# Designing an antibody Fv against the Xre regulator

The target is the HTH-type transcriptional regulator Xre from Sporomusa.

Target sequence: MLGERLKQLREKKKLTQQEMANLLGIARGTYAHYEINSREPDNATLGRLADFFGVTTDELLGRQKNTQVDKEISQEELTKLFESLSPEEQKAFLIKHIIPILGDDHRSK

Starting Fv, with heavy (HC) and light (LC) chains each numbered sequentially: VH: EVQLVESGGGLVKPGGSLKLSCAASGFTFSYYAMSWVRQTPEKRLEWVAMIKHDGSKKYYPDSVKGRFTISRDNAKNTLYLQMSSLRSEDTAMYYCARGMLQPVYDYWGQGTLVTVSA VL: DIQMTQSPASQSASLGESVTITCLASQTIDTNLAWYQQKPGKSPQLLIYAARVLQDGVPSRFSGSGSGTKFSFKISSLQAEDFVSYYCQQFKTLPTTFGGGTKLEIK

Structure prediction before any mutation:
């Protein structure tokens, strides 16, 4: 979630919430709402925050680290994704997600 | 690579006008508030204008309010300063500066010289 | 408007020494202070923001401290490239304002 990443990155730079709010030109309480995910910054502010922390906006939002197939994906999209994998990747995917039929836990990573 | 390149400076008589430009590259220009900051012959730094990322608000100190107009064209990644009613005390090197998150300037251009002399 | 009084206006020092530059604000600016370095013929470069946080890529011999109205900037173990000009800036309120500058000269 965005709020947890903002907190981690802010603390790495050794900034307080008040100092971060000052840099953004907002009240500390408003910034605190970003860190607890009760309010999101607009796209321009998000872009500047990403640049300031030296990360991408996807990294800041956590999008790049979503490697699991746990989102709602249409059956067509899942089929296309599966077909784009190599035979070894397809096998690993089937073992991880499909083969509980045998009652065995075949984990691959 | 973030780059800011000012142009349009020159010699002008008191009461005259001049328009400065700043070409921006290497970053998403439309995300950032931009400022003009000048440095006098005495080496004093003075902020002269700021514009929000979307152009919705413009800010000036009293020393230039009503004479200078900051503007931006986000489609062309260009910042402008229209100066009018110029005075000798406006003689300075004019810098284009990117506001990091507030008017804390993490990138500056090379500057363009404006000389106001009779 | 908030006035920034920077001292000294000039300072001589030798290689390897330490120097301290001071900025006084006419009213509290909390930690809303930045420090810039300016080499001859070049534009200013940000060194420190939030009174004490080094900009990425700035050597650790540079440091800043203070809050409220009194701020200090220190260079330890001076190197040849450090003998240039330095400015503080308050960014709590518009108009954002700069100190008068300090020129650091080699003895």
């Amino acid at each position: 979630m965005l709020g947890e990443r903002l907190k981690q990155l802010r603390e790495k730079k050794k900034l307080t919430q008040q100092e971060m709010a000052n840099l953004l030109g907002i009240a500390r309480g408003t910034y605190a709402h970003y860190e607890i995910n009760s309010r999101e910054p607009d796209n321009a502010t998000l872009g500047r925050l990403a640049d300031f922390f030296g990360v991408t906006t996807d990294e800041l939002l956590g999008r790049q680290k979503n490697t699991q197939v746990d989102k709602e994906i249409s059956q067509e999209e899942l089929t296309k994704l599966f077909e784009s994998l190599s035979p070894e990747e397809q096998k690993a995917f089937l073992i991880k997600h499909i083969i509980p039929i045998l009652g065995d836990d075949h984990r691959s990573k | 690579e973030v780059q800011l390149v000012e142009s349009g400076g020159g010699l002008v008589k008191p009461g005259g006008s001049l328009k400065l430009s700043c070409a921006a590259s290497g970053f998403t220009f439309s995300y950032y508030a931009m400022s003009w900051v000048r440095q006098t012959p005495e080496k004093r730094l003075e902020w002269v204008a700021m514009i929000k990322h979307d152009g919705s608000k413009k800010y000036y100190p009293d020393s230039v309010k009503g004479r200078f107009t900051i503007s931006r064209d986000n489609a062309k990644n260009t910042l402008y300063l229209q100066m009018s009613s110029l005075r000798s005390e406006d003689t300075a090197m004019y810098y284009c500066a990117r506001g990091m998150l507030q008017p804390v300037y993490d990138y500056w251009g090379q500057g363009t010289l404006v000389t106001v002399s009779a | 408007d908030i006035q920034m009084t920077q001292s000294p206006a000039s300072q001589s020092a030798s290689l390897g020494e330490s120097v301290t530059i001071t900025c006084l604000a006419s009213q509290t600016i909390d930690t809303n202070l930045a420090w810039y370095q300016q080499k001859p013929g070049k534009s200013p470069q940000l060194l420190i923001y939030a009174a004490r946080v080094l900009q990425d890529g700035v050597p650790s011999r540079f440091s800043g401290s203070g809050s409220g109205t009194k701020f200090s900037f220190k260079i330890s173990s001076l190197q040849a490239e450090d003998f240039v000009s330095y400015y503080c800036q308050q960014f709590k309120t518009l108009p954002t304002t700069f100190g008068g500058g300090t020129k650091l000269e080699i003895k």

All structures and binding outcomes here are computed predictions, with no measurements behind them.

## Round 1

The predicted binding verdict for HC Y31F with LC R52K is steady. HC F31 keeps the tyrosine's packing against target A44 and G47 and its backbone hydrogen bond to target R48, so the hydroxyl appears dispensable. LC K52 preserves the salt bridge to target E19 but loses arginine's hydrogen bond to the backbone of target K14. The starting design remains the running best.

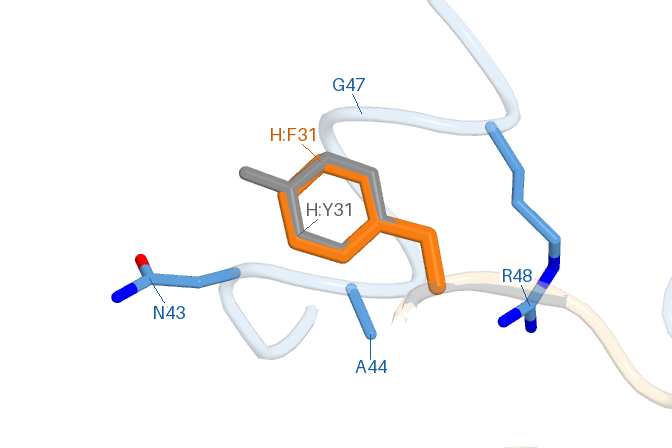
HC Y31F is shown near target N43, A44, G47 and R48, with the old side chain gray, the new one orange and target residues blue. In every panel, a dashed line is a polar contact in that particular model; the discussion ignores those that don't recur across predictions.

## Round 2

With HC Y31F and LC D56A, predicted affinity probably stays level with the running best. The phenylalanine again reproduces the tyrosine's contacts. LC A56 gives up the salt bridge to target K13 and finds no lasting replacement, which suggests that this charge pair contributes little. Neither change is kept.

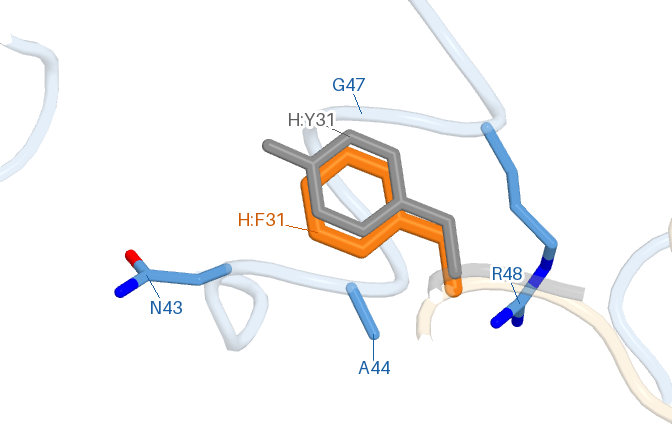
HC Y31F is shown beside target N43, A44, G47 and R48.

## Round 3

With HC L101R and LC R52K, the binder is predicted to grip the target far worse, and both changes are dropped. HC L101, in CDR-H3, normally nestles among target L23, L24, R48 and F52. The variant cannot be placed reliably, so its contacts are unknown. Since LC R52K is tolerated in round 1, the likelier cause is putting a positive charge into a largely hydrophobic site beside target R48.

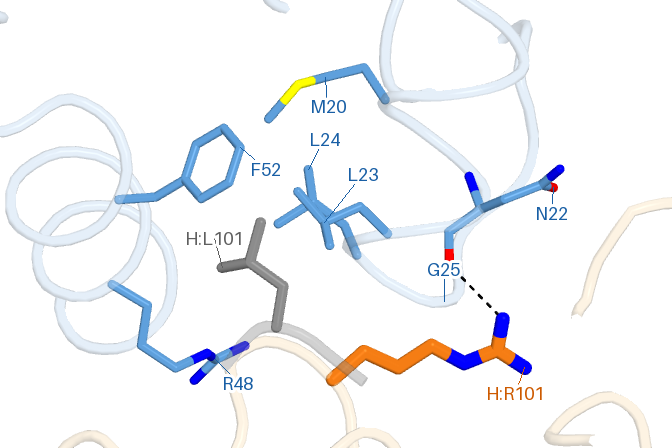
HC L101R is shown among target L23, L24, R48 and F52.

## Round 4

Set against the running best, the variant with LC T31A and LC Y49R is predicted to bind far worse. It has no dependable bound structure and is discarded. Alanine cannot make the hydrogen bond from LC T31 to target E19, while arginine replaces a framework ring lying against target L23 and F52. Either loss could matter.

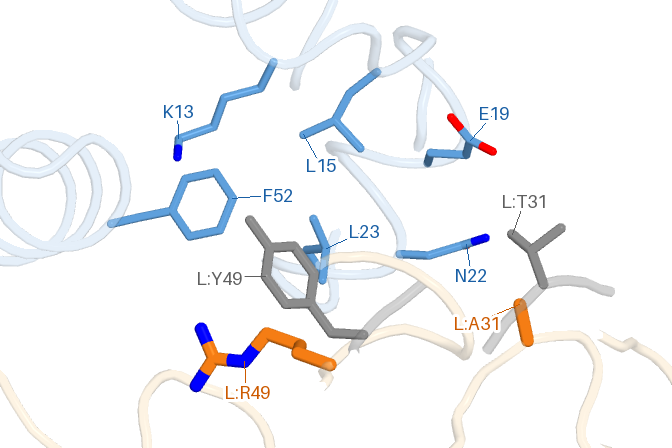
LC Y49R and LC T31A appear with target L15, E19, L23 and F52.

## Round 5

The computed summary for HC Y31M with HC Q102L is a setback. HC M31 retains the tyrosine's contacts. HC L102 keeps the backbone-to-backbone hydrogen bond with target L23 but loses glutamine's packing against target L23 and G25. That loss is a plausible cause, though the pair does not isolate it. The running best stands.

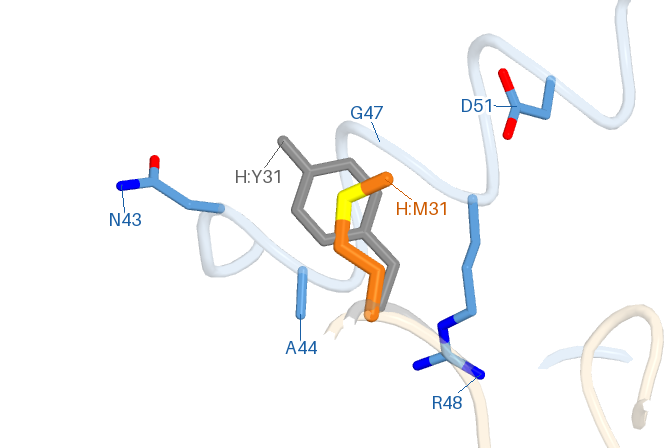
HC Y31M is shown with target A44, G47, R48 and D51.

## Round 6

Following HC Y32E and HC L101F, the binder is expected to bind far less tightly, and neither change is kept. No trustworthy complex emerges. HC Y32 normally rests against target R48 and D51 and hydrogen-bonds to the latter, so glutamate may bring two negative charges together. At HC 101, a rigid ring may fit poorly in the space that leucine fills.

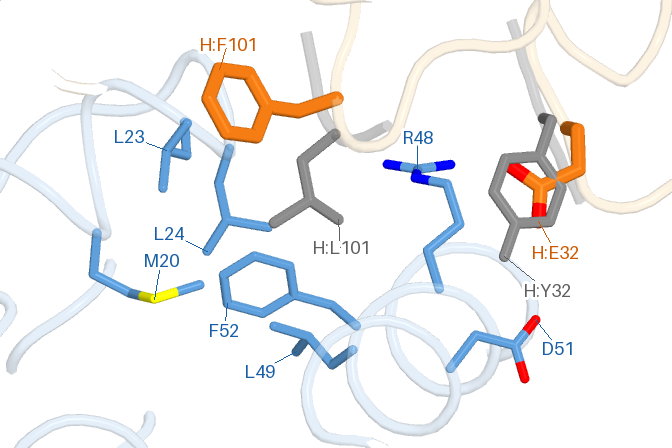
HC L101F and HC Y32E appear with target L23, L24, R48, D51 and F52.

## Round 7

For HC Y31K with LC T31H, the verdict is that predicted binding worsens greatly. The variant's position on the target is uncertain, leaving only the old contacts as a guide. Lysine would bring positive charge near target R48, and histidine may not reproduce threonine's hydrogen bond to target E19. Both changes are dropped.

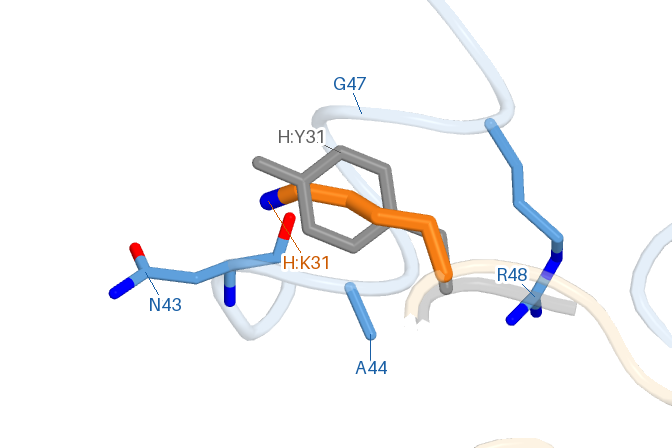
HC Y31K is shown near target N43, A44, G47 and R48.

## Round 8

With HC Y31S and LC N32G, modelled affinity probably sinks far below the running best, which stays in place. No reliable binding geometry is found. Serine offers less surface than tyrosine to target A44 and G47, and glycine removes the side chain from a residue that both touches and hydrogen-bonds to target N22. Thinning two contact patches at once may be too costly.

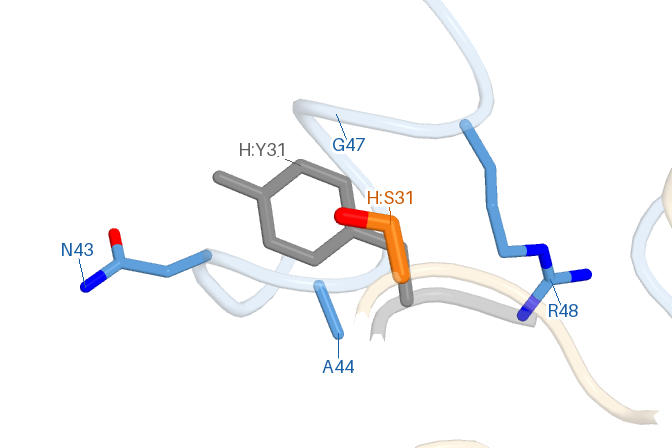
HC Y31S is shown beside target N43, A44, G47 and R48.

## Round 9

With HC L101V and LC V53A, the binder's predicted grip is worse, and the pair is discarded. HC V101 touches target L24 and G25 but no longer reaches target L23, R48 or F52. LC A53 only grazes target L15, where valine sits snugly, and HC H53 loses its contact with target A44. The shorter side chains seem to leave the interface underfilled.

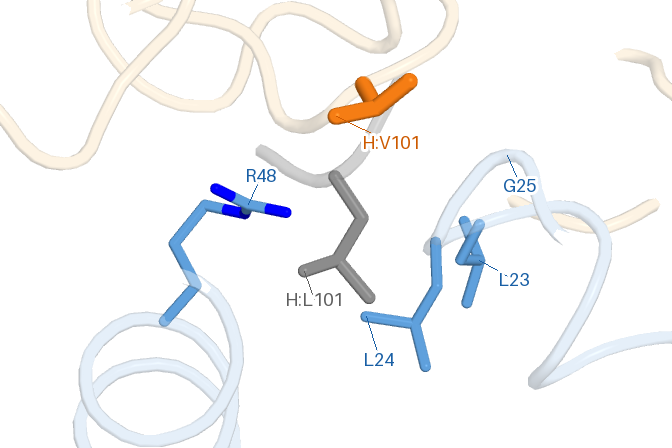
HC L101V is shown with target L23, L24, G25 and R48.

## Round 10

The variant with HC L101I and LC R52S is compared with the running best, and its computed binding is far worse. It has no convincing placement and is not kept. Serine is uncharged and cannot replace the salt bridge from LC R52 to target E19. Isoleucine matches leucine in size but branches nearer the backbone, which may disturb the hydrophobic fit.

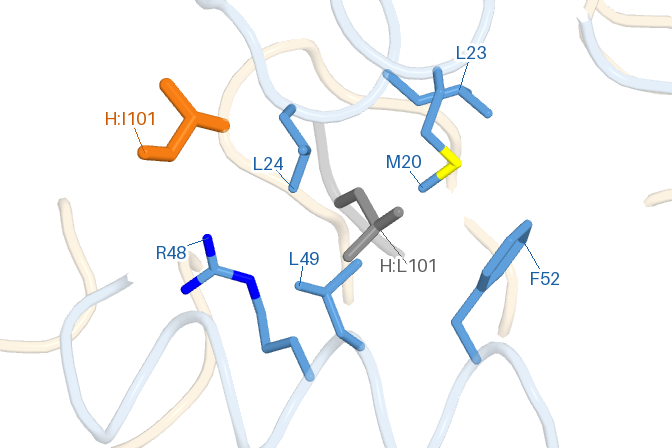
HC L101I is shown among target L23, L24, R48, L49 and F52.

## Round 11

In summary, LC Y49F with LC F91Y is predicted to be neutral. LC F49 still lies against target L23 and F52 and also reaches target L15. LC Y91 keeps the contact with target L23. Both positions appear to accept either ring, with or without a hydroxyl. The starting design remains the running best.

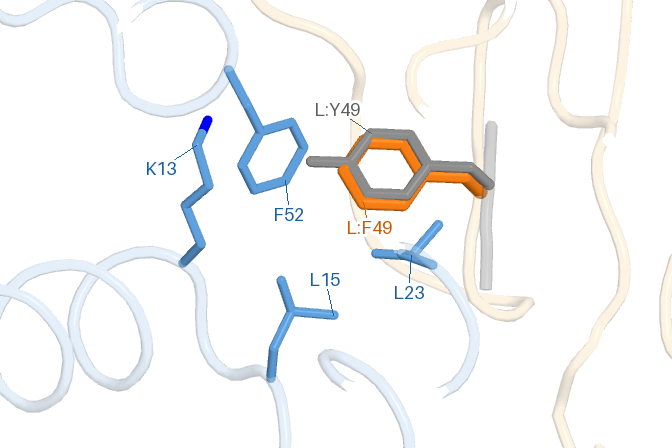
LC Y49F is shown with target K13, L15, L23 and F52.

## Round 12

Following HC Y31L and HC Y32E, binding is expected to be far weaker, and both changes are dropped. The complex cannot be modelled with confidence. As in round 6, glutamate replaces a ring that contacts target R48 and D51. The repetition casts suspicion on an acid beside target D51, although HC Y32E has a partner change both times.

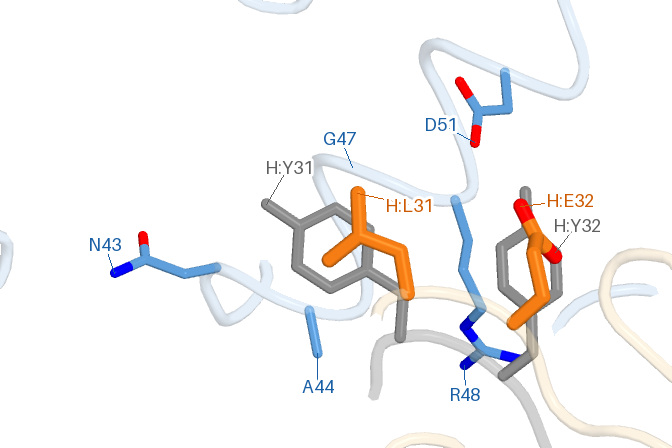
HC Y31L and HC Y32E appear with target A44, G47, R48 and D51.

## Round 13

The verdict on HC M100F with LC T31Y is much worse predicted binding, so the running best stands. HC M100 normally leans on target F52, and LC T31 hydrogen-bonds to target E19. Aromatic rings may crowd either site, but without a credible bound structure the contacts cannot settle the cause.

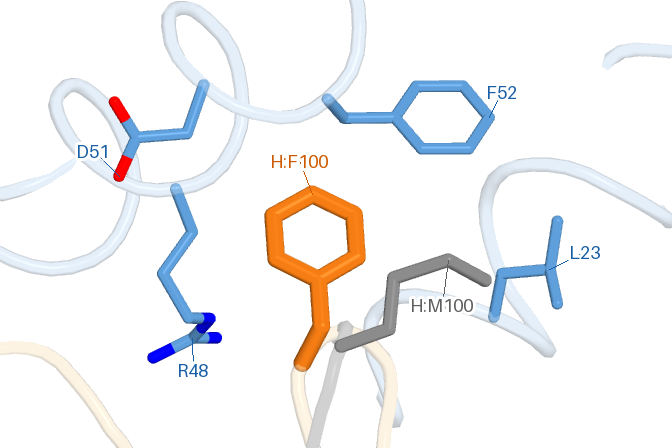
HC M100F is shown near target L23, R48, D51 and F52.

## Round 14

With HC Y31I and HC Q102Y, predicted affinity probably rises above the running best. HC I31 keeps the contacts with target A44 and G47, and now packs against target R48 as well as making the backbone hydrogen bond. HC Y102 retains the backbone bond to target L23, while its packing shifts from target L23 and G25 to L24 and G25. Either change could improve the nonpolar fit, and both are carried forward.

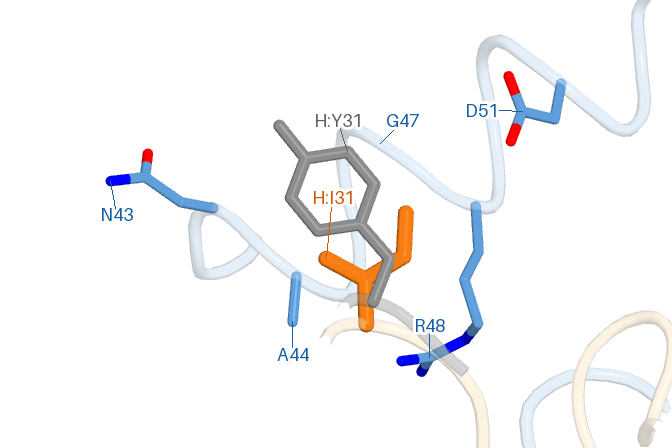
HC Y31I is shown beside target A44, G47, R48 and D51.

## Round 15

With HC I31T and HC V104K, the modelled grip is far worse. HC T31 keeps its contact with target A44 and its backbone bond but stops packing against target G47 and R48. HC K104 presses on target L23, which valine only brushes, and HC Y102 loses target L24. Reduced packing and a charge beside a hydrophobic residue may both contribute. Neither change is kept.

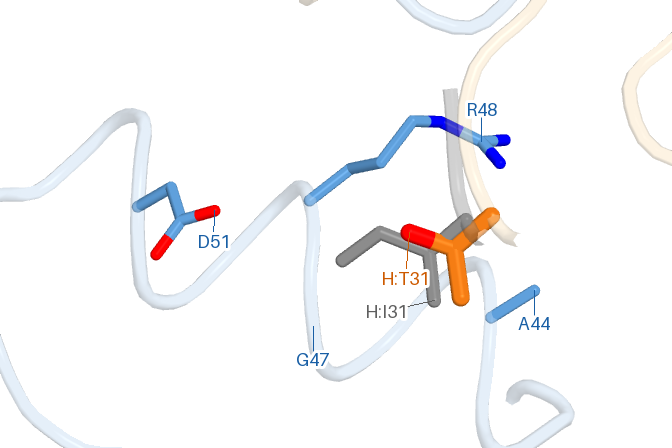
HC I31T is shown with target A44, G47, R48 and D51.

## Round 16

Judged against the running best, the variant with HC A33L and HC P103L has far better predicted binding. Neither original residue touches the target consistently. HC L33 now just grazes target R48, HC L103 still makes no lasting contact, and LC T31 loses its packing against target E19. These contacts do not explain the gain, though the leucines might reshape or support the binding loops. Both changes join the running best.

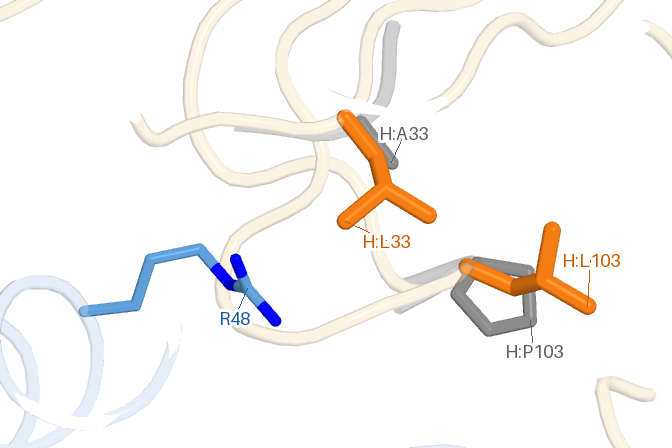
HC A33L and HC P103L appear with target R48.

## Round 17

The summary for LC N32Y with LC F91H is a predicted setback. LC Y32 lies against target E19 and N22 but loses asparagine's hydrogen bond to the latter. LC H91 trades packing against target L23 for hydrogen bonding to target N22, and LC K92 adds a backbone bond to that same residue. The new polar contacts apparently fail to repay what is lost, and the pair is dropped.

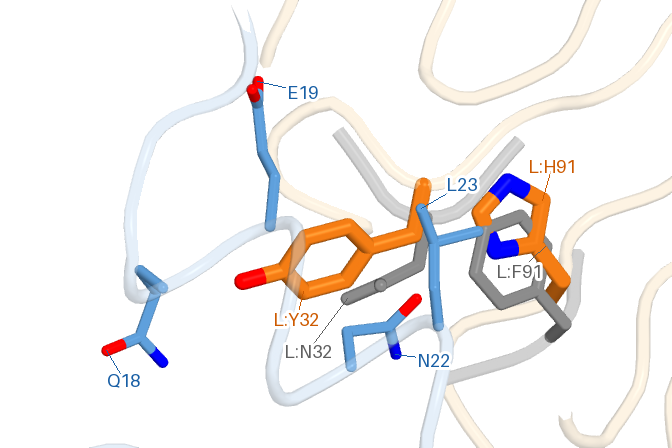
LC N32Y and LC F91H appear with target Q18, E19, N22 and L23.

## Round 18

Following HC Y32L and HC L101I, the binder is expected to hold the target far less tightly. HC L32 still touches target R48 but loses the hydrogen bond to target D51. In the running best, HC L101 also reaches target L49 and makes a backbone hydrogen bond to target R48. Isoleucine loses both while keeping the other packing. HC L33 settles against target R48, apparently without making up the difference, and neither change is kept.

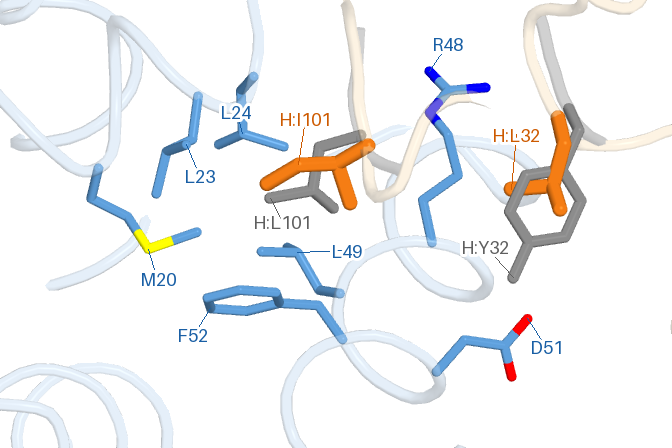
HC L101I and HC Y32L appear with target L23, L24, R48, L49, D51 and F52.

## The final design and what the target wants

The overall best is the round 16 design, which carries HC Y31I, A33L, Q102Y and P103L and is predicted to bind far better than the start.

Final sequence: VH: EVQLVESGGGLVKPGGSLKLSCAASGFTFSIYLMSWVRQTPEKRLEWVAMIKHDGSKKYYPDSVKGRFTISRDNAKNTLYLQMSSLRSEDTAMYYCARGMLYLVYDYWGQGTLVTVSA VL: DIQMTQSPASQSASLGESVTITCLASQTIDTNLAWYQQKPGKSPQLLIYAARVLQDGVPSRFSGSGSGTKFSFKISSLQAEDFVSYYCQQFKTLPTTFGGGTKLEIK

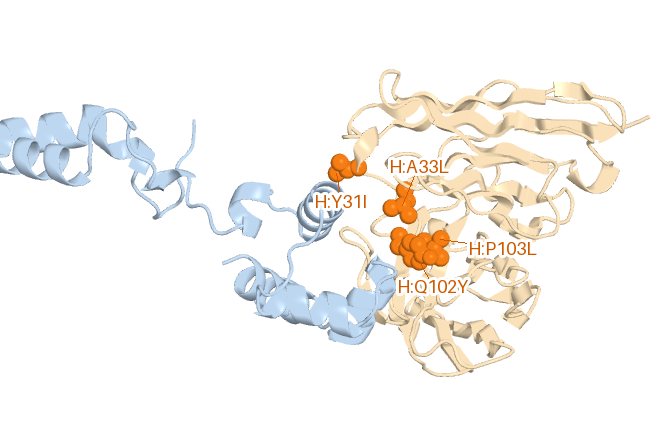
The whole final complex shows the target in pale blue and the binder in pale orange, with side chains that differ from the start as orange spheres.

The predictions favor hydrophobic cover for target L23, L24, L49 and F52. Leucine at HC 101 lies at the center, and every variant with arginine, phenylalanine, valine or isoleucine there fares worse, though always alongside a second change. Around it sit methionine at HC 100, tyrosine at HC 102, and phenylalanine or tyrosine at LC 49 and LC 91.

Along the target helix bearing A44, G47 and R48, the predictions favor isoleucine at HC 31, paired with HC Y102, and a tyrosine at HC 32 to hydrogen-bond with target D51. Leucines at HC 33 and HC 103 help as a pair despite little direct contact. At the polar edge, the favored arrangement keeps LC T31 and a positive LC 52 facing target E19, with LC N32 facing target N22. The salt bridge from LC D56 appears optional.

The predictions argue against placing charges on the hydrophobic patch, putting an acid beside target D51, shortening the side chains that fill the interface, or trading aromatic packing for extra hydrogen bonds.